# Substitutions in a minibinder against a Fervidobacterium flavodoxin-like protein

The target was a flavodoxin-like domain-containing protein from Fervidobacterium thailandense.

Target sequence: MRCIVVYVSKHLGNTKKVAEAIADVLKCECKEISNIRADELLGYDLIFIGSGIYAWDFDKRVRSVISRISTGNGKKVALFSTSADPNGIKYHRRIREFLKLKGFEILGEYNSPGEFSFWFFKRFILNKGMPDLSDLKRARDFATSVLNKAEQGKHSP

Starting binder sequence: MSKEEFIKEVAEHVDKIAAKVDNNKDMLKEVLKLLIKVFEKYFDKNNELVKALIKLLKKIEKEVDNYDFDELANKLMLIQEYADRILESQ

In silico complex, binder last:
Amino acid sequence: MRCIVVYVSKHLGNTKKVAEAIADVLKCECKEISNIRADELLGYDLIFIGSGIYAWDFDKRVRSVISRISTGNGKKVALFSTSADPNGIKYHRRIREFLKLKGFEILGEYNSPGEFSFWFFKRFILNKGMPDLSDLKRARDFATSVLNKAEQGKHSP
Amino acid sequence: MSKEEFIKEVAEHVDKIAAKVDNNKDMLKEVLKLLIKVFEKYFDKNNELVKALIKLLKKIEKEVDNYDFDELANKLMLIQEYADRILESQ
Repeated sequence: MRCIVVYVSKHLGNTKKVAEAIADVLKCECKEISNIRADELLGYDLIFIGSGIYAWDFDKRVRSVISRISTGNGKKVALFSTSADPNGIKYHRRIREFLKLKGFEILGEYNSPGEFSFWFFKRFILNKGMPDLSDLKRARDFATSVLNKAEQGKHSP
Repeated sequence: MSKEEFIKEVAEHVDKIAAKVDNNKDMLKEVLKLLIKVFEKYFDKNNELVKALIKLLKKIEKEVDNYDFDELANKLMLIQEYADRILESQ
């Protein structure tokens, strides 16, 4: 099974930390999304797609790359994010629906809190020090769970 | 004016406010007033995003004493989203 982790991460590297934890436990490639073409993604059996939450959604570059794929043809994906909001899974709705429309099979979703501050009022810090070691452990457990699901789907009765 | 130049100018003024004001809510109110002034100074007040941001800033300044932590976080996120869109559209 050939896996890849692709992500979009800004300034603080919150999503990059999660992406690297996932890729490390799966022993697979980890690339920022601008460093991979849409057609290259189709060469993988399992794709982890990650982004910070910006304007209550995944970064638009994620949707842009997926839009260039005509069909996922049942290809297995998993979603992950980092967010200031501790209930960040709710911001996966639009990208989840788009991936389903494109014919991808979504095996799981994960969210971690991520440290965030405002450039005009830096004293107000959300999720200081996050993702922390506990958050990254949960990311690794998520990755293992998704891999197990993907491998079970390979076995026909 | 670049996004980086604008942010640097705001940061310099925020540092001056921080030197004079100890209370975080009072400091925030002065920062909100500052943001209104700098967006009015450097951007077209007839631009729809700029008008929306200024209206948002004025409403938040008037209501900030009533916000809990989660409400304040959400309002500051809205400010930053509008501000970033305006600064990136130059």

All structures and outcomes described here were predicted by computation, and none was measured in the laboratory.

## 1. D70F

D70F improved predicted binding. In helix 4 of the binder, D70 had made no persistent contact, whereas F70 lay against target loop residues A84, D85 and P86. The ring probably gained by covering this surface, and the change also removed a negative charge near target D85. Binder N74 and K75 picked up contacts with target W56, although L72 and A73 lost theirs with target F124. This variant became the template for further substitutions.

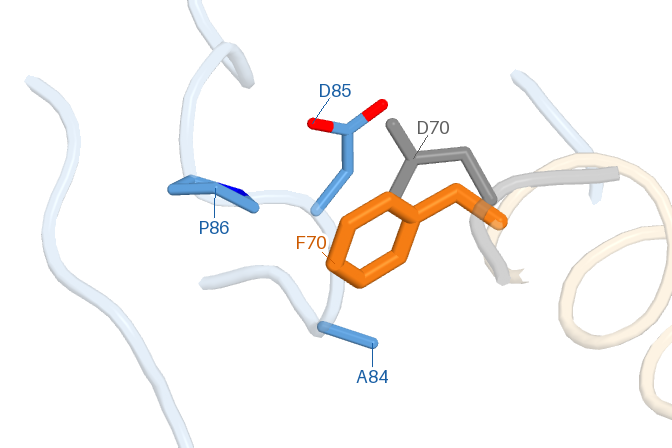
D70F beside target A84, D85 and P86, with the old binder overlaid on the new pose (old side chain gray, new side chain orange, target residues blue). The close-ups each come from a single predicted structure, whose polar contacts are dashed; the text follows the consensus of the predictions, so the two can differ.

## 2. L35A/F69E/A73G

Predicted affinity fell sharply with L35A/F69E/A73G, and no reliable complex was modelled. In the template, L35 had touched target F120, F69 had covered target F124 and L126, and A73 had grazed target F118 and L126. Together the substitutions stripped away nonpolar surface and introduced helix-weakening glycine, any of which could have contributed. The template was retained.

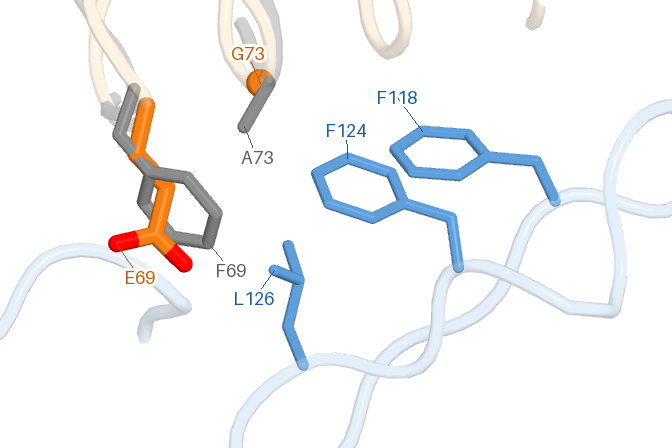
F69E and A73G near target F118, F124 and L126, with the variant overlaid on the earlier design's pose.

## 3. V10P/A83S

V10P/A83S greatly reduced predicted binding and was discarded. V10 in helix 1 and A83 in helix 4 had both contacted target W119, but the variant could not be placed with confidence. Proline lacks the amide hydrogen needed for helical hydrogen bonding and may have distorted helix 1, while serine made the surroundings of the tryptophan more polar.

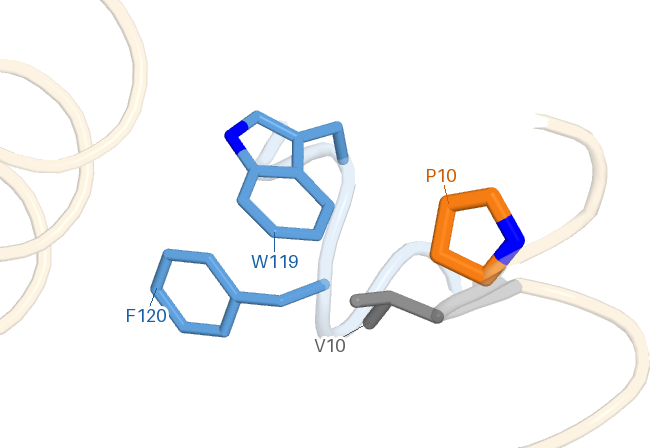
V10P with target W119 and F120.

## 4. V31F/L76I

With V31F/L76I, predicted affinity dropped steeply, so the template stood. V31 in helix 2 had touched target F120 and F121, but F31 kept only F121. L76 had reached target F118, F120 and F124, and I76 lost F124. A bulkier residue at 31 and a β-branched one at 76 may have fitted these rings poorly, despite new contacts elsewhere.

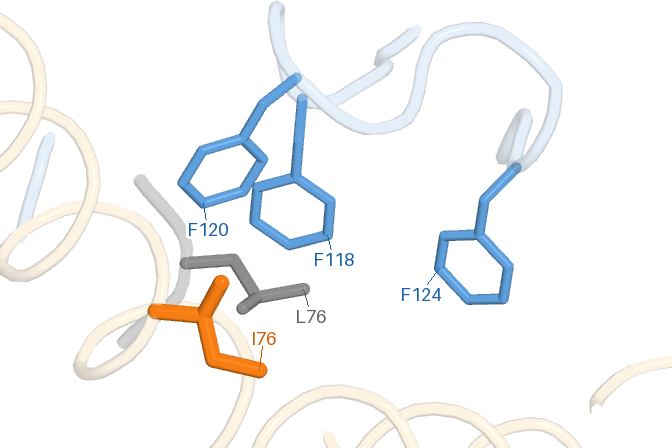
L76I with target F118, F120 and F124.

## 5. V10L/M77V

Predicted binding was much weaker for V10L/M77V, which was rejected. L10 added target F120 to its contact with W119. However, M77 had spanned target A55, F116 and F118, and the shorter V77 reached only F118. Binder N74 also lost its hydrogen bond to the target W56 backbone. Lost reach at 77 was a plausible cause, though crowding by L10 could not be excluded.

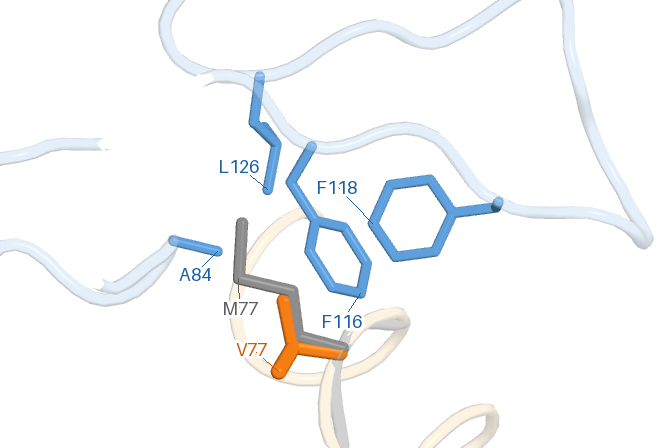
M77V with target A84, F116, F118 and L126, the old binder overlaid on the new pose.

## 6. A11Q/K75R

A11Q/K75R raised predicted affinity. A11 had made no lasting contact, whereas the longer, polar Q11 formed a hydrogen bond to the backbone of target W119. R75 lay against target W56 as K75 had, and its flat guanidinium group may have suited the indole ring better. Either change could have supplied the gain, and both entered the template.

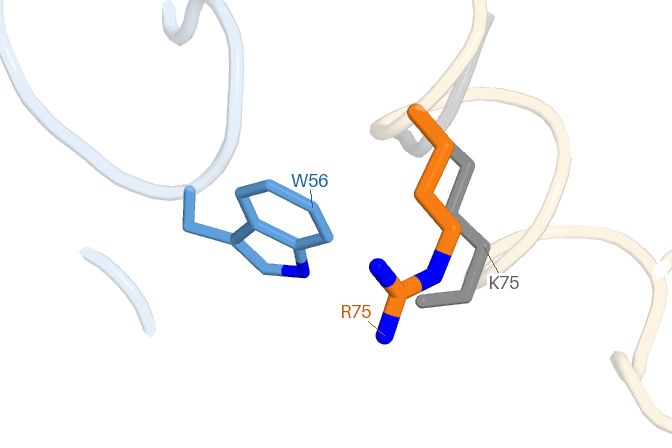
K75R beside target W56.

## 7. I7R/I79A

Predicted binding was essentially unchanged by I7R/I79A, and the pair was not adopted. R7 preserved the contact of I7 with target W119, presumably through its aliphatic stem. A79 gave up the contact of I79 with target F120, and the Q11 hydrogen bond disappeared. These interactions were apparently dispensable here, or their loss was offset.

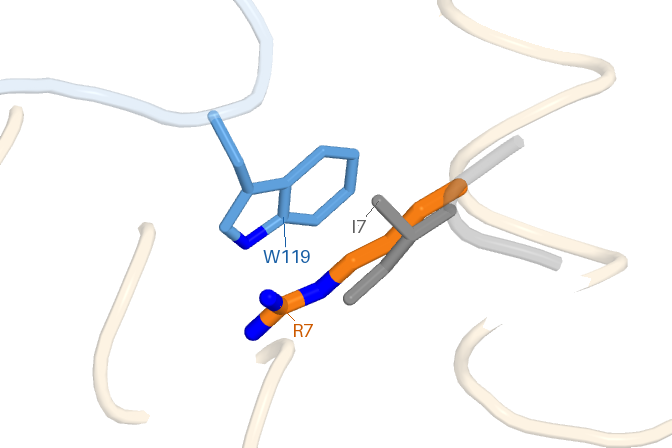
I7R beside target W119.

## 8. V31L/D84E

V31L/D84E left predicted affinity about level. L31 touched target F121 as well as F120, while E84 rested against target W119 without the hydrogen bond that binder D84 had made. In helix 1, F6 and I7 gained target F120, but V10 lost its contact with W119 and Q11 its hydrogen bond. Gains and losses seemed to balance, and the template was kept.

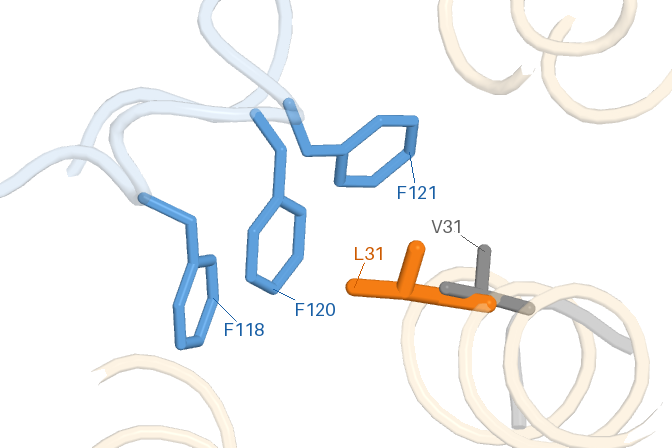
V31L with target F118, F120 and F121, the old binder overlaid on the new pose.

## 9. L28A/F69K/L76F

Predicted affinity rose with L28A/F69K/L76F. F76 retained the contacts of L76 with target F118, F120 and F124 and extended to F121, a ring that L28 had contacted and A28 only brushed. The smaller residue may thus have made room for an aromatic ring within the target's phenylalanine cluster. K69 still lay along target F124 and L126, and the backbone of binder V21 gained a hydrogen bond to target R123. The substitutions were not tested separately and were carried forward together.

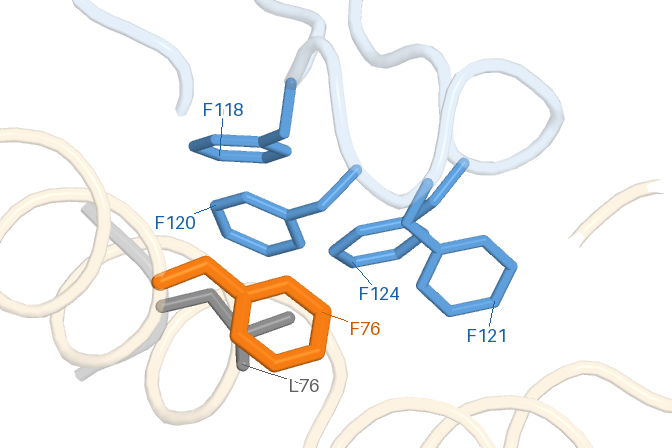
L76F among target F118, F120, F121 and F124.

## 10. K69V/F76Y

K69V/F76Y caused a large fall in predicted affinity and was set aside. V69 and Y76 touched the same target residues as their predecessors, so their contacts did not explain the result. The tyrosine hydroxyl may have been costly to bury among phenylalanines, and valine is a poor helix former. Elsewhere, binder V21 and M27 lost their interactions with target R123.

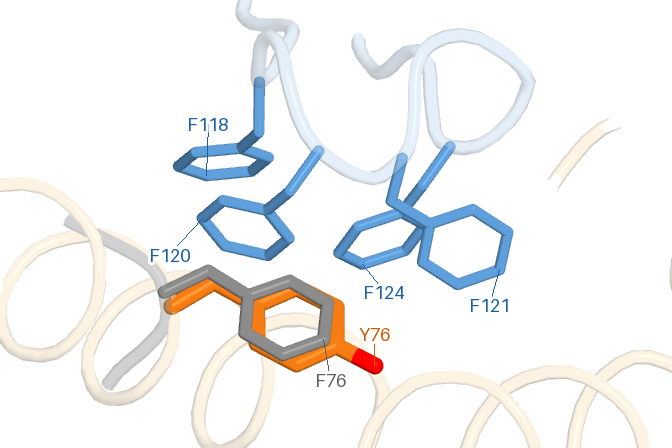
F76Y among target F118, F120, F121 and F124.

## 11. F6L/A73L/F76P

For F6L/A73L/F76P, predicted binding was severely reduced, and no dependable pose emerged. F6 had contacted target W119, A73 target F124, and F76 the phenylalanine cluster. Proline at 76 removed the central ring and probably disrupted helix 4, although the two leucines may also have contributed. The template stayed in place.

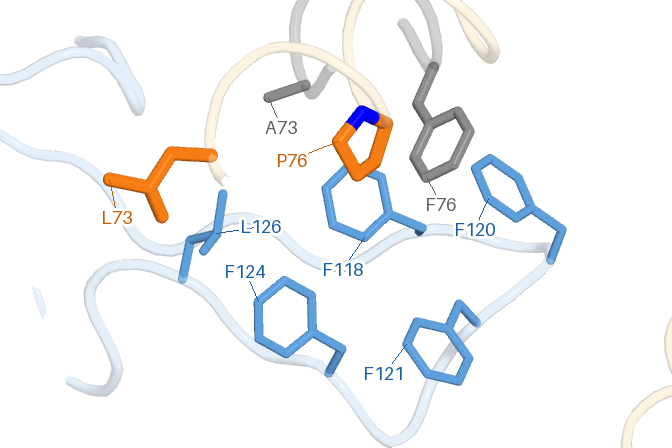
F76P and A73L with target F118, F120, F121, F124 and L126.

## 12. L87E

L87E lowered predicted affinity and was not kept. Near the end of helix 4, L87 had rested against target W119, whereas E87 made no stable contact. The hydrogen bond from binder D84 to W119 was also lost. A carboxylate was evidently a poor replacement for nonpolar cover of the indole.

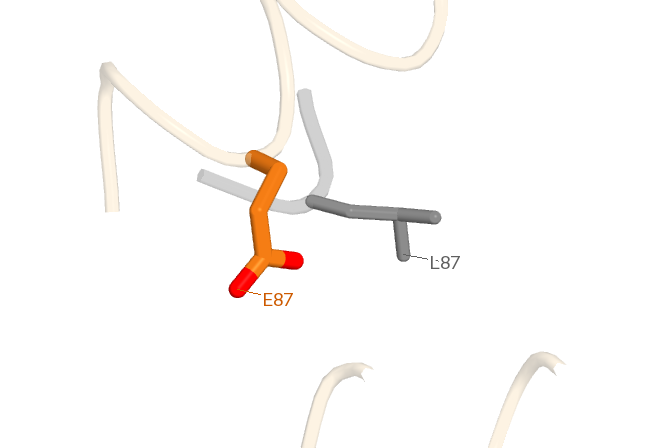
L87E with the old binder overlaid on the new pose, no target residue being near enough to draw.

## 13. Q11E/F76I

Predicted binding deteriorated markedly with Q11E/F76I, leaving the template as it was. E11 touched target W119 but lost the backbone hydrogen bond, consistent with replacing an amide donor by a carboxylate. I76 gained target F116 but lost F120. A new salt bridge between binder D15 and target K122 did not compensate. As in variant 4, isoleucine at 76 accompanied a large decline, but again it was not the only change.

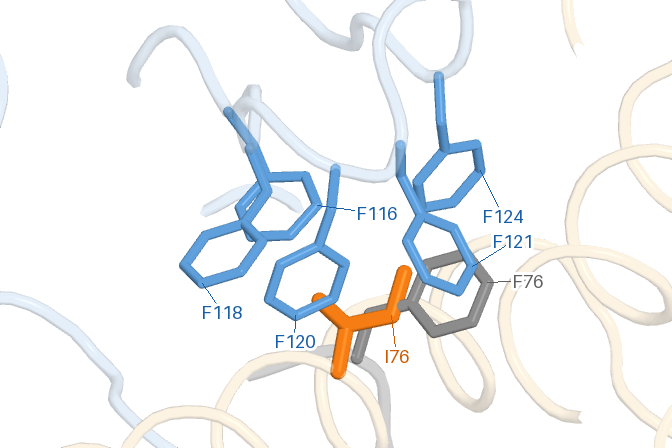
F76I with target F116, F118, F120, F121 and F124.

## 14. F6Y/K69F/E71M

F6Y/K69F/E71M sharply reduced predicted binding and was rejected, its placement on the target being uncertain. F6 had contacted target W119, K69 had lain along target F124 and L126, and E71 had skimmed target W56. Earlier templates had accommodated F69, so an added hydroxyl at 6 or a lost surface charge at 71 were other suspects. The contacts did not reveal the cause.

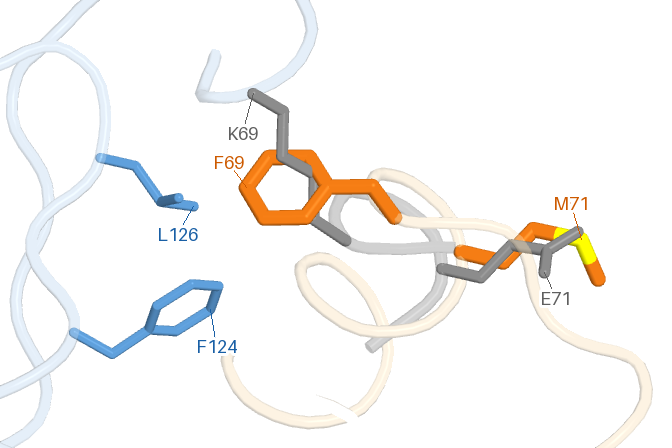
K69F and E71M with target F124 and L126.

## 15. L87M

Predicted affinity held steady with L87M. Methionine maintained the contact with target W119, which, taken with L87E, suggested that nonpolar character mattered more here than exact shape. Binder R85 came close to the like-charged target K60, with no evident net cost. The template kept L87.

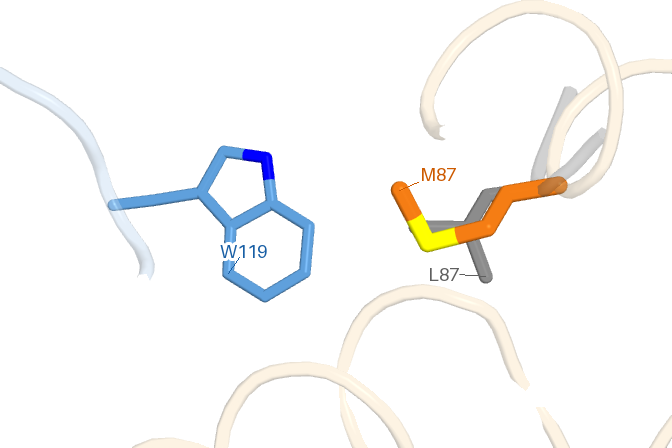
L87M beside target W119.

## 16. M77L

M77L reduced predicted binding, so methionine was retained. L77 still touched target F116 and F118 but no longer reached Y54. Binder N74 and L78 lost target A55, and N74 lost its hydrogen bond to the target W56 backbone, as it had in the variant containing M77V. The long, unbranched methionine probably helped seat helix 4 against this loop.

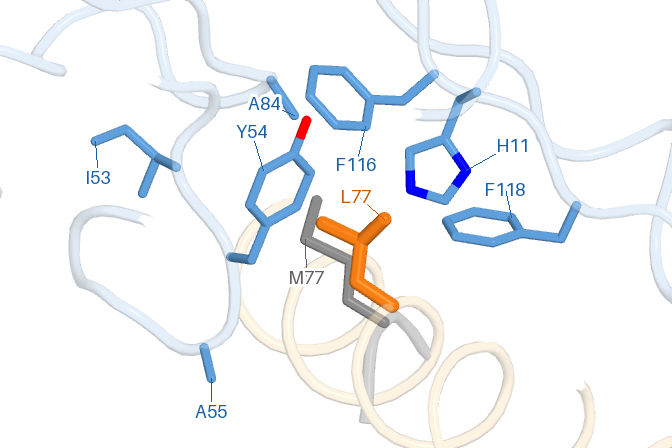
M77L with target H11, I53, Y54, A55, A84, F116 and F118.

## 17. N24L/M27E

Predicted binding improved with N24L/M27E. N24 had touched target F121, and the nonpolar L24 added F124. E27 kept the contact of M27 with target F121 and replaced simple contact with target R123 by a salt bridge. Binder D15 also paired with target K122. Each substitution suited its surroundings, though their contributions were not separated, and both joined the template.

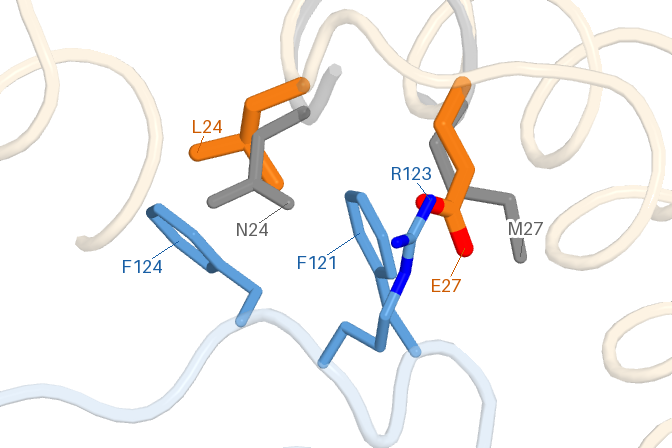
N24L and M27E with target F121, R123 and F124.

## 18. K16E/F70D

K16E/F70D brought a steep drop in predicted affinity and was discarded. Neither K16 nor E16 engaged the target consistently. D70 forfeited the contacts of F70 with target A84, D85 and P86, and the salt bridge from binder D15 to target K122 was lost. Given variant 1, removal of the ring was the likely main cause, although K16E may have added to it.

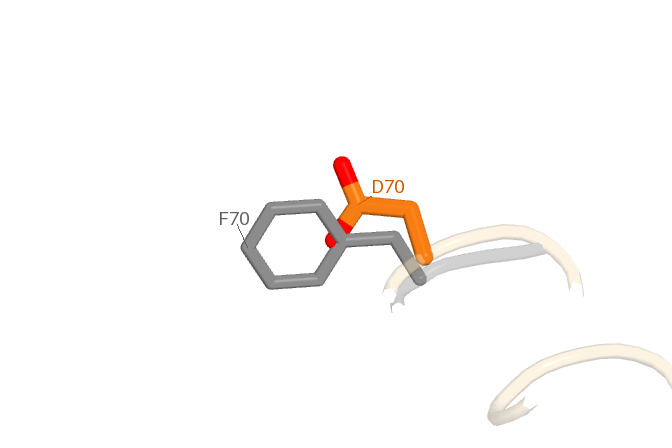
F70D with the old binder overlaid on the new pose, without any target residue close enough to show.

## The resulting design

Variant 17 was the best design overall, carrying A11Q/N24L/M27E/L28A/F69K/D70F/K75R/L76F. Its predicted binding was far better than that of the starting binder, and its interface was modelled with confidence.

Final binder sequence: MSKEEFIKEVQEHVDKIAAKVDNLKDEAKEVLKLLIKVFEKYFDKNNELVKALIKLLKKIEKEVDNYDKFELANRFMLIQEYADRILESQ

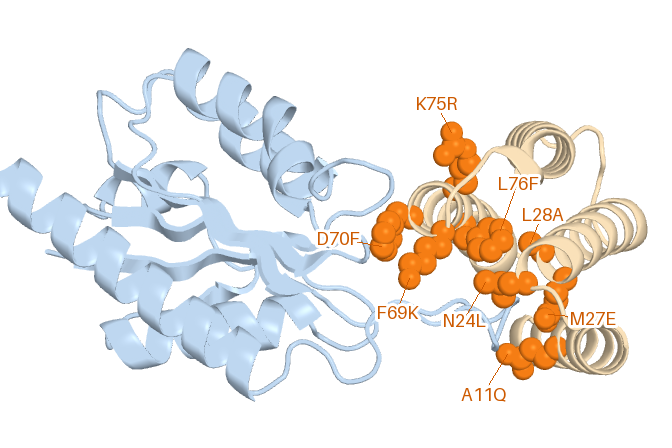
The whole final complex, with the target pale blue, the binder pale orange and side chains that differ from the start as orange spheres.

## What the predictions favored

The predictions favored a nonpolar surface fitted around the target's aromatic loop from F116 to L126. Binder F76, accompanied by a small A28, sat among target F118, F120, F121 and F124, with L24, V31 and L35 alongside. Binder F6, I7, V10 and a nonpolar residue at 87, leucine or methionine, covered target W119. Single substitutions gave the clearest support for phenylalanine at 70, over target A84 to P86, and for methionine at 77, reaching toward target Y54.

Polar partners bordered this core in the best model. Binder Q11, Q80 and D84 hydrogen-bonded to target W119, N74 and R75 engaged target W56, and acidic D15 and E27 paired with target K122 and R123.

The predictions argued against acidic residues at binder positions 70 and 87 and branched replacements for M77. Proline or glycine within the contacting helices, and isoleucine or tyrosine at 76, also appeared best avoided, although these were tested only in combination with other substitutions.